Mutations at the interface of an antibody Fv with the thioesterase YigI

The starting design was an antibody Fv set against the medium/long-chain acyl-CoA thioesterase YigI, its heavy chain (HC) on the target's loops and its light chain (LC) across neighbouring strands and a helix. All structures and binding effects described here were predicted by computation, and none is an experimental finding.

Target sequence: MSDGSYLRSQPDEKYLIRDETGTQTLIGYVVDVSDGVHGRCYLDVGPQHTNRHNVLHGGVATCMLDNACGCTGSLTVDPSGRAPFLTVSMTTHFIAPGRPGRVWATGTVKGGGRSILYIDAVLEHEDGTVIATSTGVFKRVPQEKLT

Starting design: VH: QVQLPESGPRLVKPSETLSLTCSVSGEPSEYNIRYATWIRQHPGKGLEWIGNIFGGGITNYSPSLKTRLTISIDTSKNQFYLRLNSATAADTAVYYCAREGNEPGSSRYTDYYSFVWGQGTTVTVSS VL: DIVMTQSPLSLPVTPGEPASISCRSSQSSPLGLGFDDLDWYLQKPGQSPQLLIYLESILASGVPDRFSGSGSGTYFTLKISRVEAEDVGVYYCMQEQPGSETFGQGTKVEIK

A model of the two together, with the target as the first chain:
Amino acid sequence: MSDGSYLRSQPDEKYLIRDETGTQTLIGYVVDVSDGVHGRCYLDVGPQHTNRHNVLHGGVATCMLDNACGCTGSLTVDPSGRAPFLTVSMTTHFIAPGRPGRVWATGTVKGGGRSILYIDAVLEHEDGTVIATSTGVFKRVPQEKLT
Amino acid sequence: QVQLPESGPRLVKPSETLSLTCSVSGEPSEYNIRYATWIRQHPGKGLEWIGNIFGGGITNYSPSLKTRLTISIDTSKNQFYLRLNSATAADTAVYYCAREGNEPGSSRYTDYYSFVWGQGTTVTVSS
Amino acid sequence: DIVMTQSPLSLPVTPGEPASISCRSSQSSPLGLGFDDLDWYLQKPGQSPQLLIYLESILASGVPDRFSGSGSGTYFTLKISRVEAEDVGVYYCMQEQPGSETFGQGTKVEIK
């Protein structure tokens, strides 16, 4: 049983990353590095995020999980949460419908080394209801290799 | 300025535990060790990886040492530790610690492959 | 088990001449993202190892540009375009795989 108390805290603005990328600006999720180990992001789900059935779009859910994993990987390098990681592979299992309101994705390192990491993530409503889970492989790269 | 002095007993009796501490000194303490590794070098030989720790306590150990080895970190003290149980003369070596991890907010800490080695400490296992 | 094999193991050099060291891995670096987790270290006499090159080709901060690295997959090369006296020591390649780090046996570079 997860303890949902950490999901209900108001994020401290100094630990939030907003508008870093075009995808983040377009979708509207916010990255939270305050934990220092588990990267997480939240999204206030509204009509722009739902499918024709008023349920969180599976692609948006996957984007949230991917960013939580990337942030988690970055936190193994430094506390800013900004070290570059690329997704190598990711598998998502959709468990329950995502509904309007705030959702949180949280990553956990499961293994690996300094440059290749196995990271799982969970997407939840604020009441702890699981929407989706993921497993994935992520690779750290220096900035100069990304150009 | 970041420094990685290794400390611990230089002479260890057979069957006892080899224990070393690697301390990070310098600026600033809010930015803790994120990845650390232990390497040893037997007299006249090359470098041998022992094990590492990263990601909030995830460890990997060399298979040949795994059953005797514990690596841990205390981020509040900026220290990481090596324990090698049941020491033998074959464990006599120079022991190095090394870290990778960057200070936030500068181009230096965004150099994710900056690797700082300690000066090494010689550990002798004999009666 | 990963084995890293360096060649040559001993390399006598004359200052001003080029030098080349190779490193062969028994196993390629995982995941085909166009870069490899191979490092080169120099241990000068009486000193701790120092990083020269990471990700097969990127020079570490402060390393002179006479050093270069190349290669991919299982075969990697360190080159010194013009050897200087301060370049003597033992050169090690190291490959990181998930859960392990593996060093080559070392190449001793010395002035003849």
């Amino acid at each position: 049983m997860s303890d949902g108390s950490y999901l209900r805290s108001q994020p401290d603005e100094k630990y939030l990353i907003r508008d870093e990328t075009g995808t983040q600006t377009l979708i509207g999720y916010v990255v939270d590095v305050s934990d220092g180990v588990h990267g997480r992001c939240y999204l206030d789900v509204g009509p722009q995020h739902t499918n024709r059935h008023n349920v969180l779009h599976g692609g948006v859910a996957t984007c949230m999980l991917d960013n939580a994993c990337g942030c988690t990987g970055s936190l193994t390098v430094d506390p800013s949460g900004r070290a570059p990681f690329l997704t190598v592979s990711m598998t998502t299992h959709f468990i329950a419908p995502g509904r309007p309101g705030r959702v949180w994705a949280t990553g956990t390192v499961k293994g690996g080394g300094r440059s290749i990491l196995y990271i799982d993530a969970v997407l939840e409503h604020e009441d702890g209801t699981v929407i989706a889970t993921s497993t994935g492989v992520f690779k750290r790269v220096p900035q100069e290799k990304l150009t | 300025q970041v420094q990685l002095p290794e400390s611990g007993p230089r002479l260890v009796k057979p069957s006892e535990t080899l224990s070393l501490t690697c301390s990070v000194s310098g600026e600033p303490s809010e930015y803790n060790i994120r990845y650390a590794t232990w390497i040893r070098q037997h007299p006249g030989k090359g470098l041998e990886w022992i094990g590492n720790i990263f990601g909030g306590g995830i460890t990997n150990y060399s298979p040949s040492l795994k059953t005797r080895l514990t690596i841990s970190i205390d981020t509040s003290k900026n220290q990481f530790y090596l324990r090698l149980n049941s020491a033998t003369a074959a464990d006599t070596a120079v022991y190095y610690c090394a870290r990778e991890g960057n200070e936030p907010g500068s181009s230096r800490y965004t150099d994710y492959y900056s690797f700082v080695w300690g000066q090494g400490t010689t550990v002798t296992v004999s009666s | 088990d990963i084995v890293m094999t360096q060649s040559p193991l001993s390399l006598p050099v004359t200052p001003g001449e080029p030098a080349s060291i190779s490193c062969r891995s028994s196993q390629s670096s995982p995941l085909g993202l166009g870069f490899d987790d191979l490092d080169w270290y120099l241990q000068k006499p009486g000193q701790s190892p120092q990083l020269l090159i990471y990700l097969e080709s990127i020079l570490a901060s402060g390393v002179p540009d006479r050093f270069s690295g190349s290669g991919s997959g299982t075969y990697f090369t360190l080159k010194i375009s013009r050897v200087e006296a301060e370049d003597v020591g033992v050169y090690y390649c190291m490959q990181e795989q998930p859960g392990s780090e593996t060093f080559g046996q070392g190449t001793k570079v010395e002035i003849k």

Numbering is sequential along each chain, and residues without an HC or LC label belong to the target. HC Arg34 lay along Thr76 to Pro79, while LC Leu31 and LC Leu33 covered a hydrophobic patch around Val88. Binder carboxylates formed salt bridges with Arg114, Lys139, Arg140 and Lys145. Each design was built on the best so far, called the reference, and compared with it.

After HC Tyr109Met, LC Pro30Leu and LC Phe35Val, predicted binding was on par with the reference. In CDR-L1, LC Leu30 lost the proline's contact with Ile116, and LC Val35 gave up Val141 but hydrogen-bonded to Lys139 through its backbone. HC Met109 settled against Asp78. These changes may have offset one another, and none was kept.

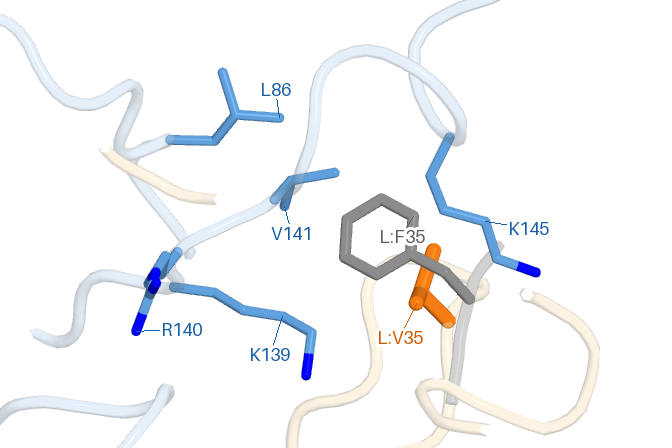
LC Phe35Val near Lys139, Val141 and Lys145, with the old side chain gray, the new one orange and target residues blue. Throughout, dashed lines are the polar contacts of just the one model drawn; the discussion ignores those that don't recur across predictions.

HC Arg34Asn with HC Pro104Ile left the modelled interaction essentially unchanged. In CDR-H1, the asparagine exchanged arginine's broad contact for packing and a backbone-directed hydrogen bond at Val77, apparently an adequate substitute. HC position 104 had no stable contact in either form. The reference stood.

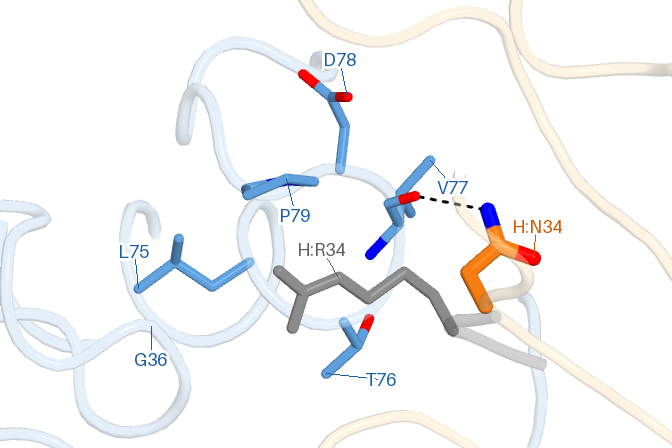
HC Arg34Asn beside the target stretch from Leu75 to Pro79.

With HC Gly56Ser, LC Leu31Tyr and LC Glu96Asp, the Fv was predicted to bind far more tightly. LC Tyr31 kept Ile116, traded Val88 for Val137 and made a backbone hydrogen bond to Lys139. The shorter LC Asp96 retained its salt bridge and hydrogen bond to Arg114, while HC Ser56 only grazed Val37. The aromatic ring may have suited the hydrophobic strands, but no mutation could be credited alone. This design became the reference.

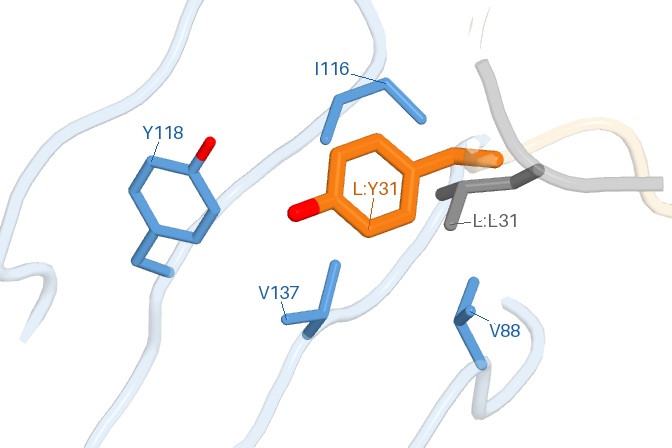
LC Leu31Tyr among Val88, Ile116, Tyr118 and Val137.

In the variant carrying HC Tyr31Asp, LC Asp39Leu and LC Tyr54Phe, computed binding was preserved. HC Asp31 lost contact with Asp78 and Pro79, and LC Leu39 could not maintain the salt bridge to Arg114. Possibly in compensation, framework residue LC Phe54 packed against Pro142 and HC Glu100 regained a salt bridge to Arg140. The mutations were set aside.

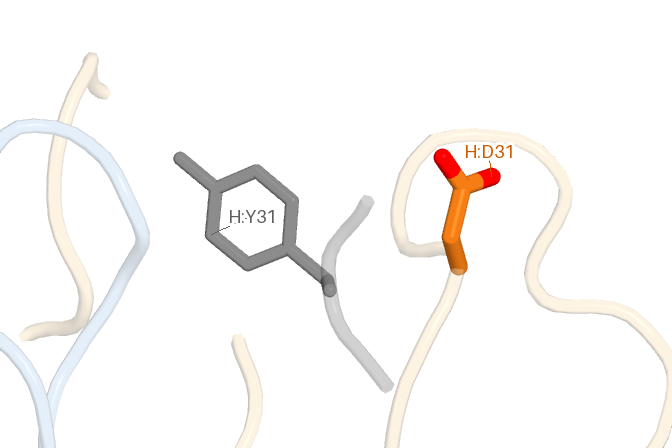
HC Tyr31Asp, with the old binder overlaid on the new pose and no target residue near enough to draw.

For LC Tyr31Arg, LC Gly32Ser and LC Tyr54Phe, predicted binding was flat. LC Arg31 left the hydrophobic patch, but LC Ser32 reached Val88 and added a hydrogen bond to Lys139, and LC Phe54 again met Pro142. The tyrosine at LC position 31 was thus replaceable in this combination, although the reference was retained.

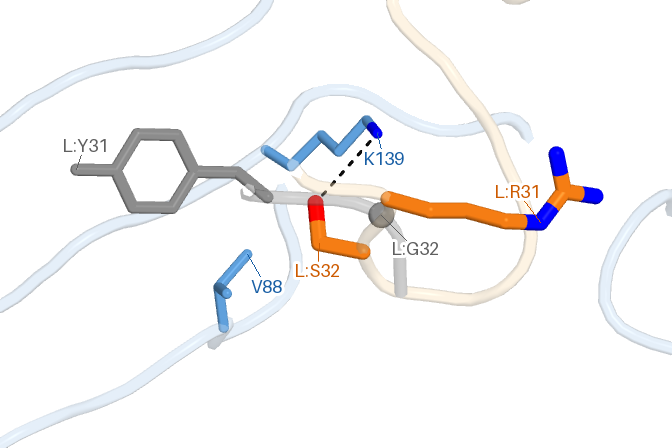
LC Tyr31Arg and LC Gly32Ser near Val88 and Lys139, with the old binder overlaid on the new pose.

Following HC Tyr35Phe and LC Gly32Ser, predicted binding was better than that of the reference. HC Phe35 stayed against Gly113 and Arg114 without the hydroxyl's hydrogen bond, suggesting that the ring sufficed. LC Ser32 kept the backbone bond to Lys139, and hydrogen bonds appeared from HC Tyr112 to Arg140 and HC Tyr113 to Ser115, though others were lost. The mutated residues' own contacts did not explain the gain. Both were carried forward.

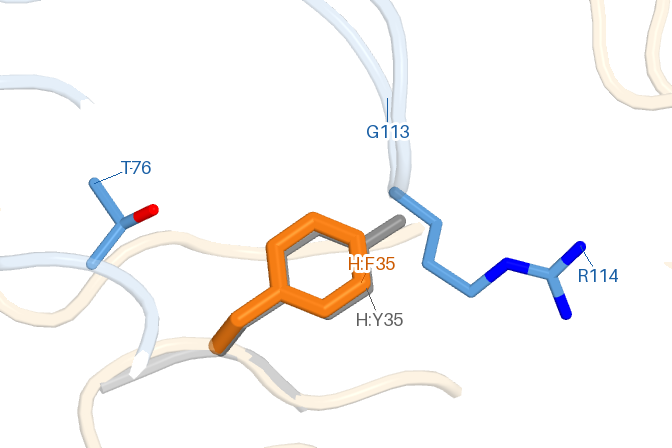
HC Tyr35Phe beside Thr76, Gly113 and Arg114.

The pair HC Thr110Lys and LC Asp37Asn had little effect on the modelled interaction. HC Lys110 lost the threonine's contact with Gln143. LC Asn37 left Ile116 and replaced the salt bridge to Lys139 with a hydrogen bond, so a neutral polar partner seemed enough for this lysine. Neither was adopted.

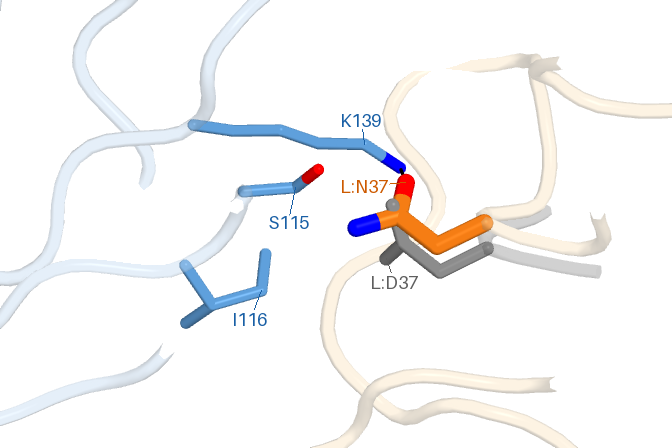
LC Asp37Asn near Ser115, Ile116 and Lys139.

With HC Tyr109Asp and HC Tyr113Ile, the Fv was expected to bind much like the reference. In CDR-H3, HC Asp109 withdrew from Arg82 and Ala83, while HC Ile113 lost Arg114 and Ser115 and only brushed Arg140. The contacts did not show why these losses were tolerated. The reference was unchanged.

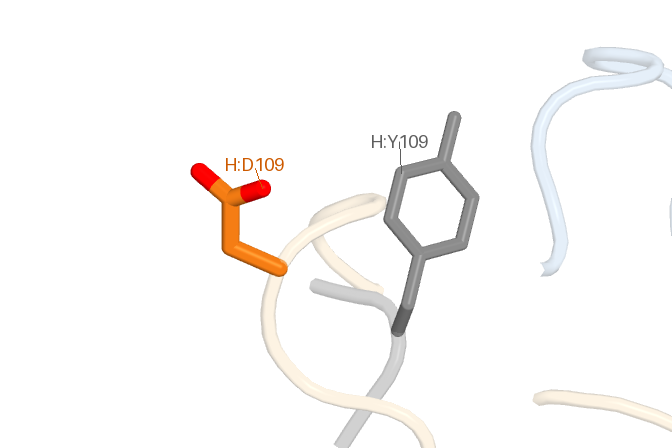
HC Tyr109Asp, with the old binder overlaid on the new pose and no target residue within drawing range.

In the HC Tyr109Phe, LC Phe35Leu and LC Asp36Ser variant, predicted binding was maintained. HC Phe109 left Arg82 and Ala83, and LC position 36 remained marginal. LC Leu35 lost Val141 but kept Lys145 and the backbone bond to Lys139, suggesting, as valine had, that a ring was unnecessary there. These mutations were not kept.

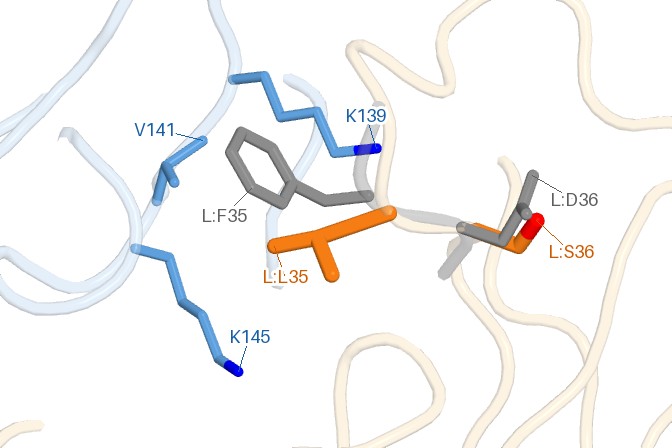
LC Phe35Leu and LC Asp36Ser near Lys139, Val141 and Lys145.

For HC Tyr31Arg, HC Asn102Ile and LC Pro98Ala, computed binding was down. HC Arg31 lost Pro79, and HC Ile102 still touched Asp78 but lacked the asparagine's hydrogen bonds to it and to the Val77 backbone. In CDR-L3, LC Ala98 held Ile116 and Tyr118 but no longer reached Gly112 or Gly113. Loosening both loops at once was a plausible cause, and the design was dropped.

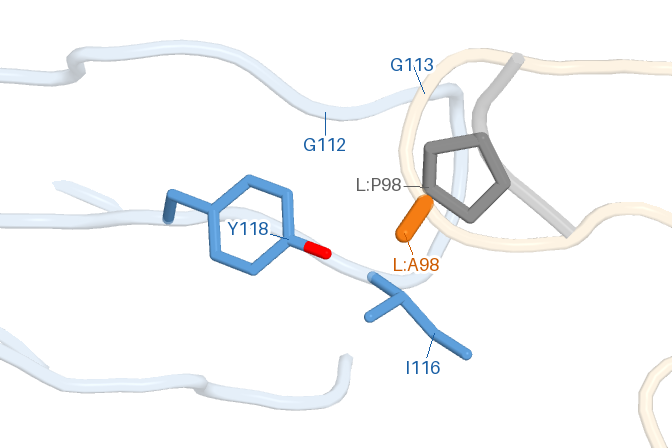
LC Pro98Ala beside Gly112, Gly113, Ile116 and Tyr118.

After HC Ile58Phe and LC Phe35Tyr, predicted binding was worse than that of the reference. Both added contacts: HC Phe58 with Lys110 and Gly111, and LC Tyr35 with Pro142 and the Arg140 backbone. However, HC Asn52 and HC Asn60 lost their hold on Gly112, and HC Tyr113 its bond to Ser115. The extra bulk may have displaced CDR-H2, and neither mutation was retained.

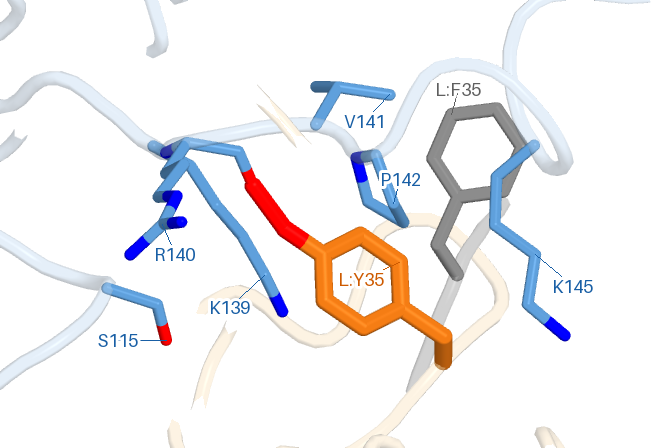
LC Phe35Tyr near Ser115, Lys139 to Pro142 and Lys145.

Together, HC Arg34Ala and LC Leu33Ser greatly weakened the modelled interaction. The arginine had hydrogen-bonded to the Gly36 and Leu75 backbones and lain against Thr76, Asp78 and Pro79, whereas alanine merely skimmed Thr76. LC Ser33 gave up the leucine's packing against Leu86, Val88 and Lys139. Unlike the earlier asparagine, alanine offered no side-chain hydrogen bond, and serine was poorly matched to hydrophobic strands. Either could have driven the loss, and both were discarded.

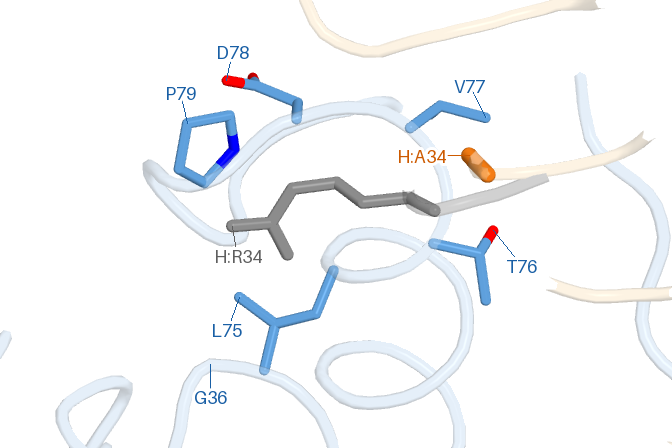
HC Arg34Ala near Gly36 and Leu75 to Pro79.

With HC Ser106Leu and HC Phe115Glu, the Fv was predicted to bind more tightly. HC Leu106 reached Tyr15 and Pro79, where serine had made no stable contact, while HC Glu115 lost the ring's contact with Arg114. HC Thr110 took over hydrogen bonding to Asp78 from HC Asn102. The new hydrophobic packing and this CDR-H3 rearrangement probably contributed, though neither mutation was tested alone. This design became the reference.

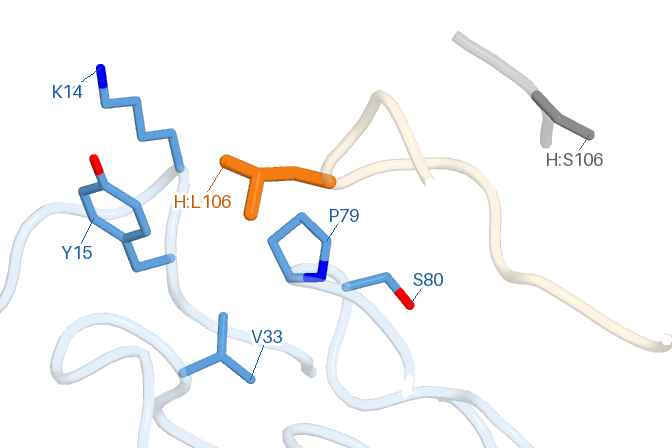
HC Ser106Leu near Tyr15, Val33 and Pro79, with the old binder overlaid on the new pose.

In the variant with HC Thr110Glu, HC Tyr113Leu and LC Asp37Phe, the computed interaction was weakened. HC Glu110 lost the hydrogen bonds to Asp78, perhaps through charge repulsion, and HC Leu113 lost Arg140. LC Phe37 packed against Ser115, Ile116 and Lys139 but, unlike aspartate or asparagine, offered the lysine no polar partner. The reference was kept.

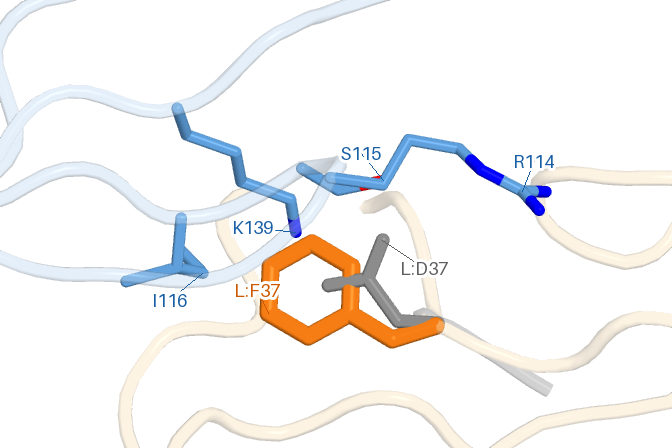
LC Asp37Phe beside Arg114, Ser115, Ile116 and Lys139.

The best design overall therefore carried HC Tyr35Phe, HC Gly56Ser, HC Ser106Leu, HC Phe115Glu, LC Leu31Tyr, LC Gly32Ser and LC Glu96Asp. It was predicted to bind far better than the starting design, and its interface was modelled with confidence.

Final design: VH: QVQLPESGPRLVKPSETLSLTCSVSGEPSEYNIRFATWIRQHPGKGLEWIGNIFGSGITNYSPSLKTRLTISIDTSKNQFYLRLNSATAADTAVYYCAREGNEPGLSRYTDYYSEVWGQGTTVTVSS VL: DIVMTQSPLSLPVTPGEPASISCRSSQSSPYSLGFDDLDWYLQKPGQSPQLLIYLESILASGVPDRFSGSGSGTYFTLKISRVEAEDVGVYYCMQDQPGSETFGQGTKVEIK

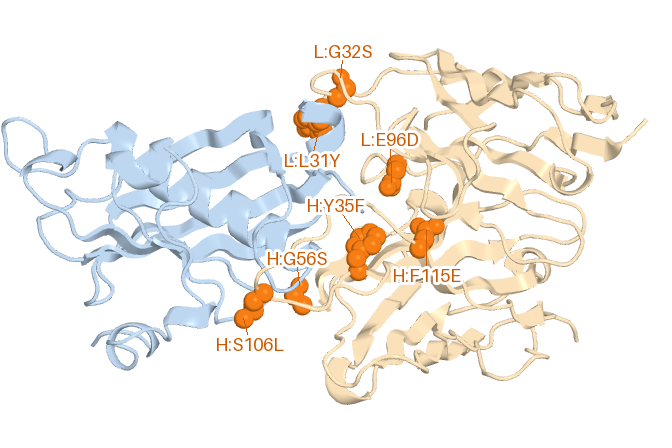
The final complex, with the target pale blue, the binder pale orange and side chains that differ from the start as orange spheres.

Although mutations were always tested in groups, the predictions favored a consistent arrangement. Hydrophobic side chains suited the target's nonpolar surfaces: LC Tyr31 and LC Leu33 on the strands bearing Leu86, Val88, Ile116 and Val137, HC Phe35 and LC Pro98 on the Gly112 to Arg114 loop, and HC Leu106 on Tyr15 and Pro79. The stretch from Leu75 to Asp78 called for hydrogen-bonding residues such as HC Arg34 and HC Thr110. Carboxylates complemented the basic residues, with LC Asp96 at Arg114, LC Asp37 at Lys139, HC Glu100 at Arg140 and LC Glu56 at Lys145, though not every salt bridge was needed. The predictions argued against shrinking HC Arg34 and LC Leu33 together, against enlarging HC Ile58 and LC Phe35 together, and against combinations that left Asp78 or Lys139 without a polar partner.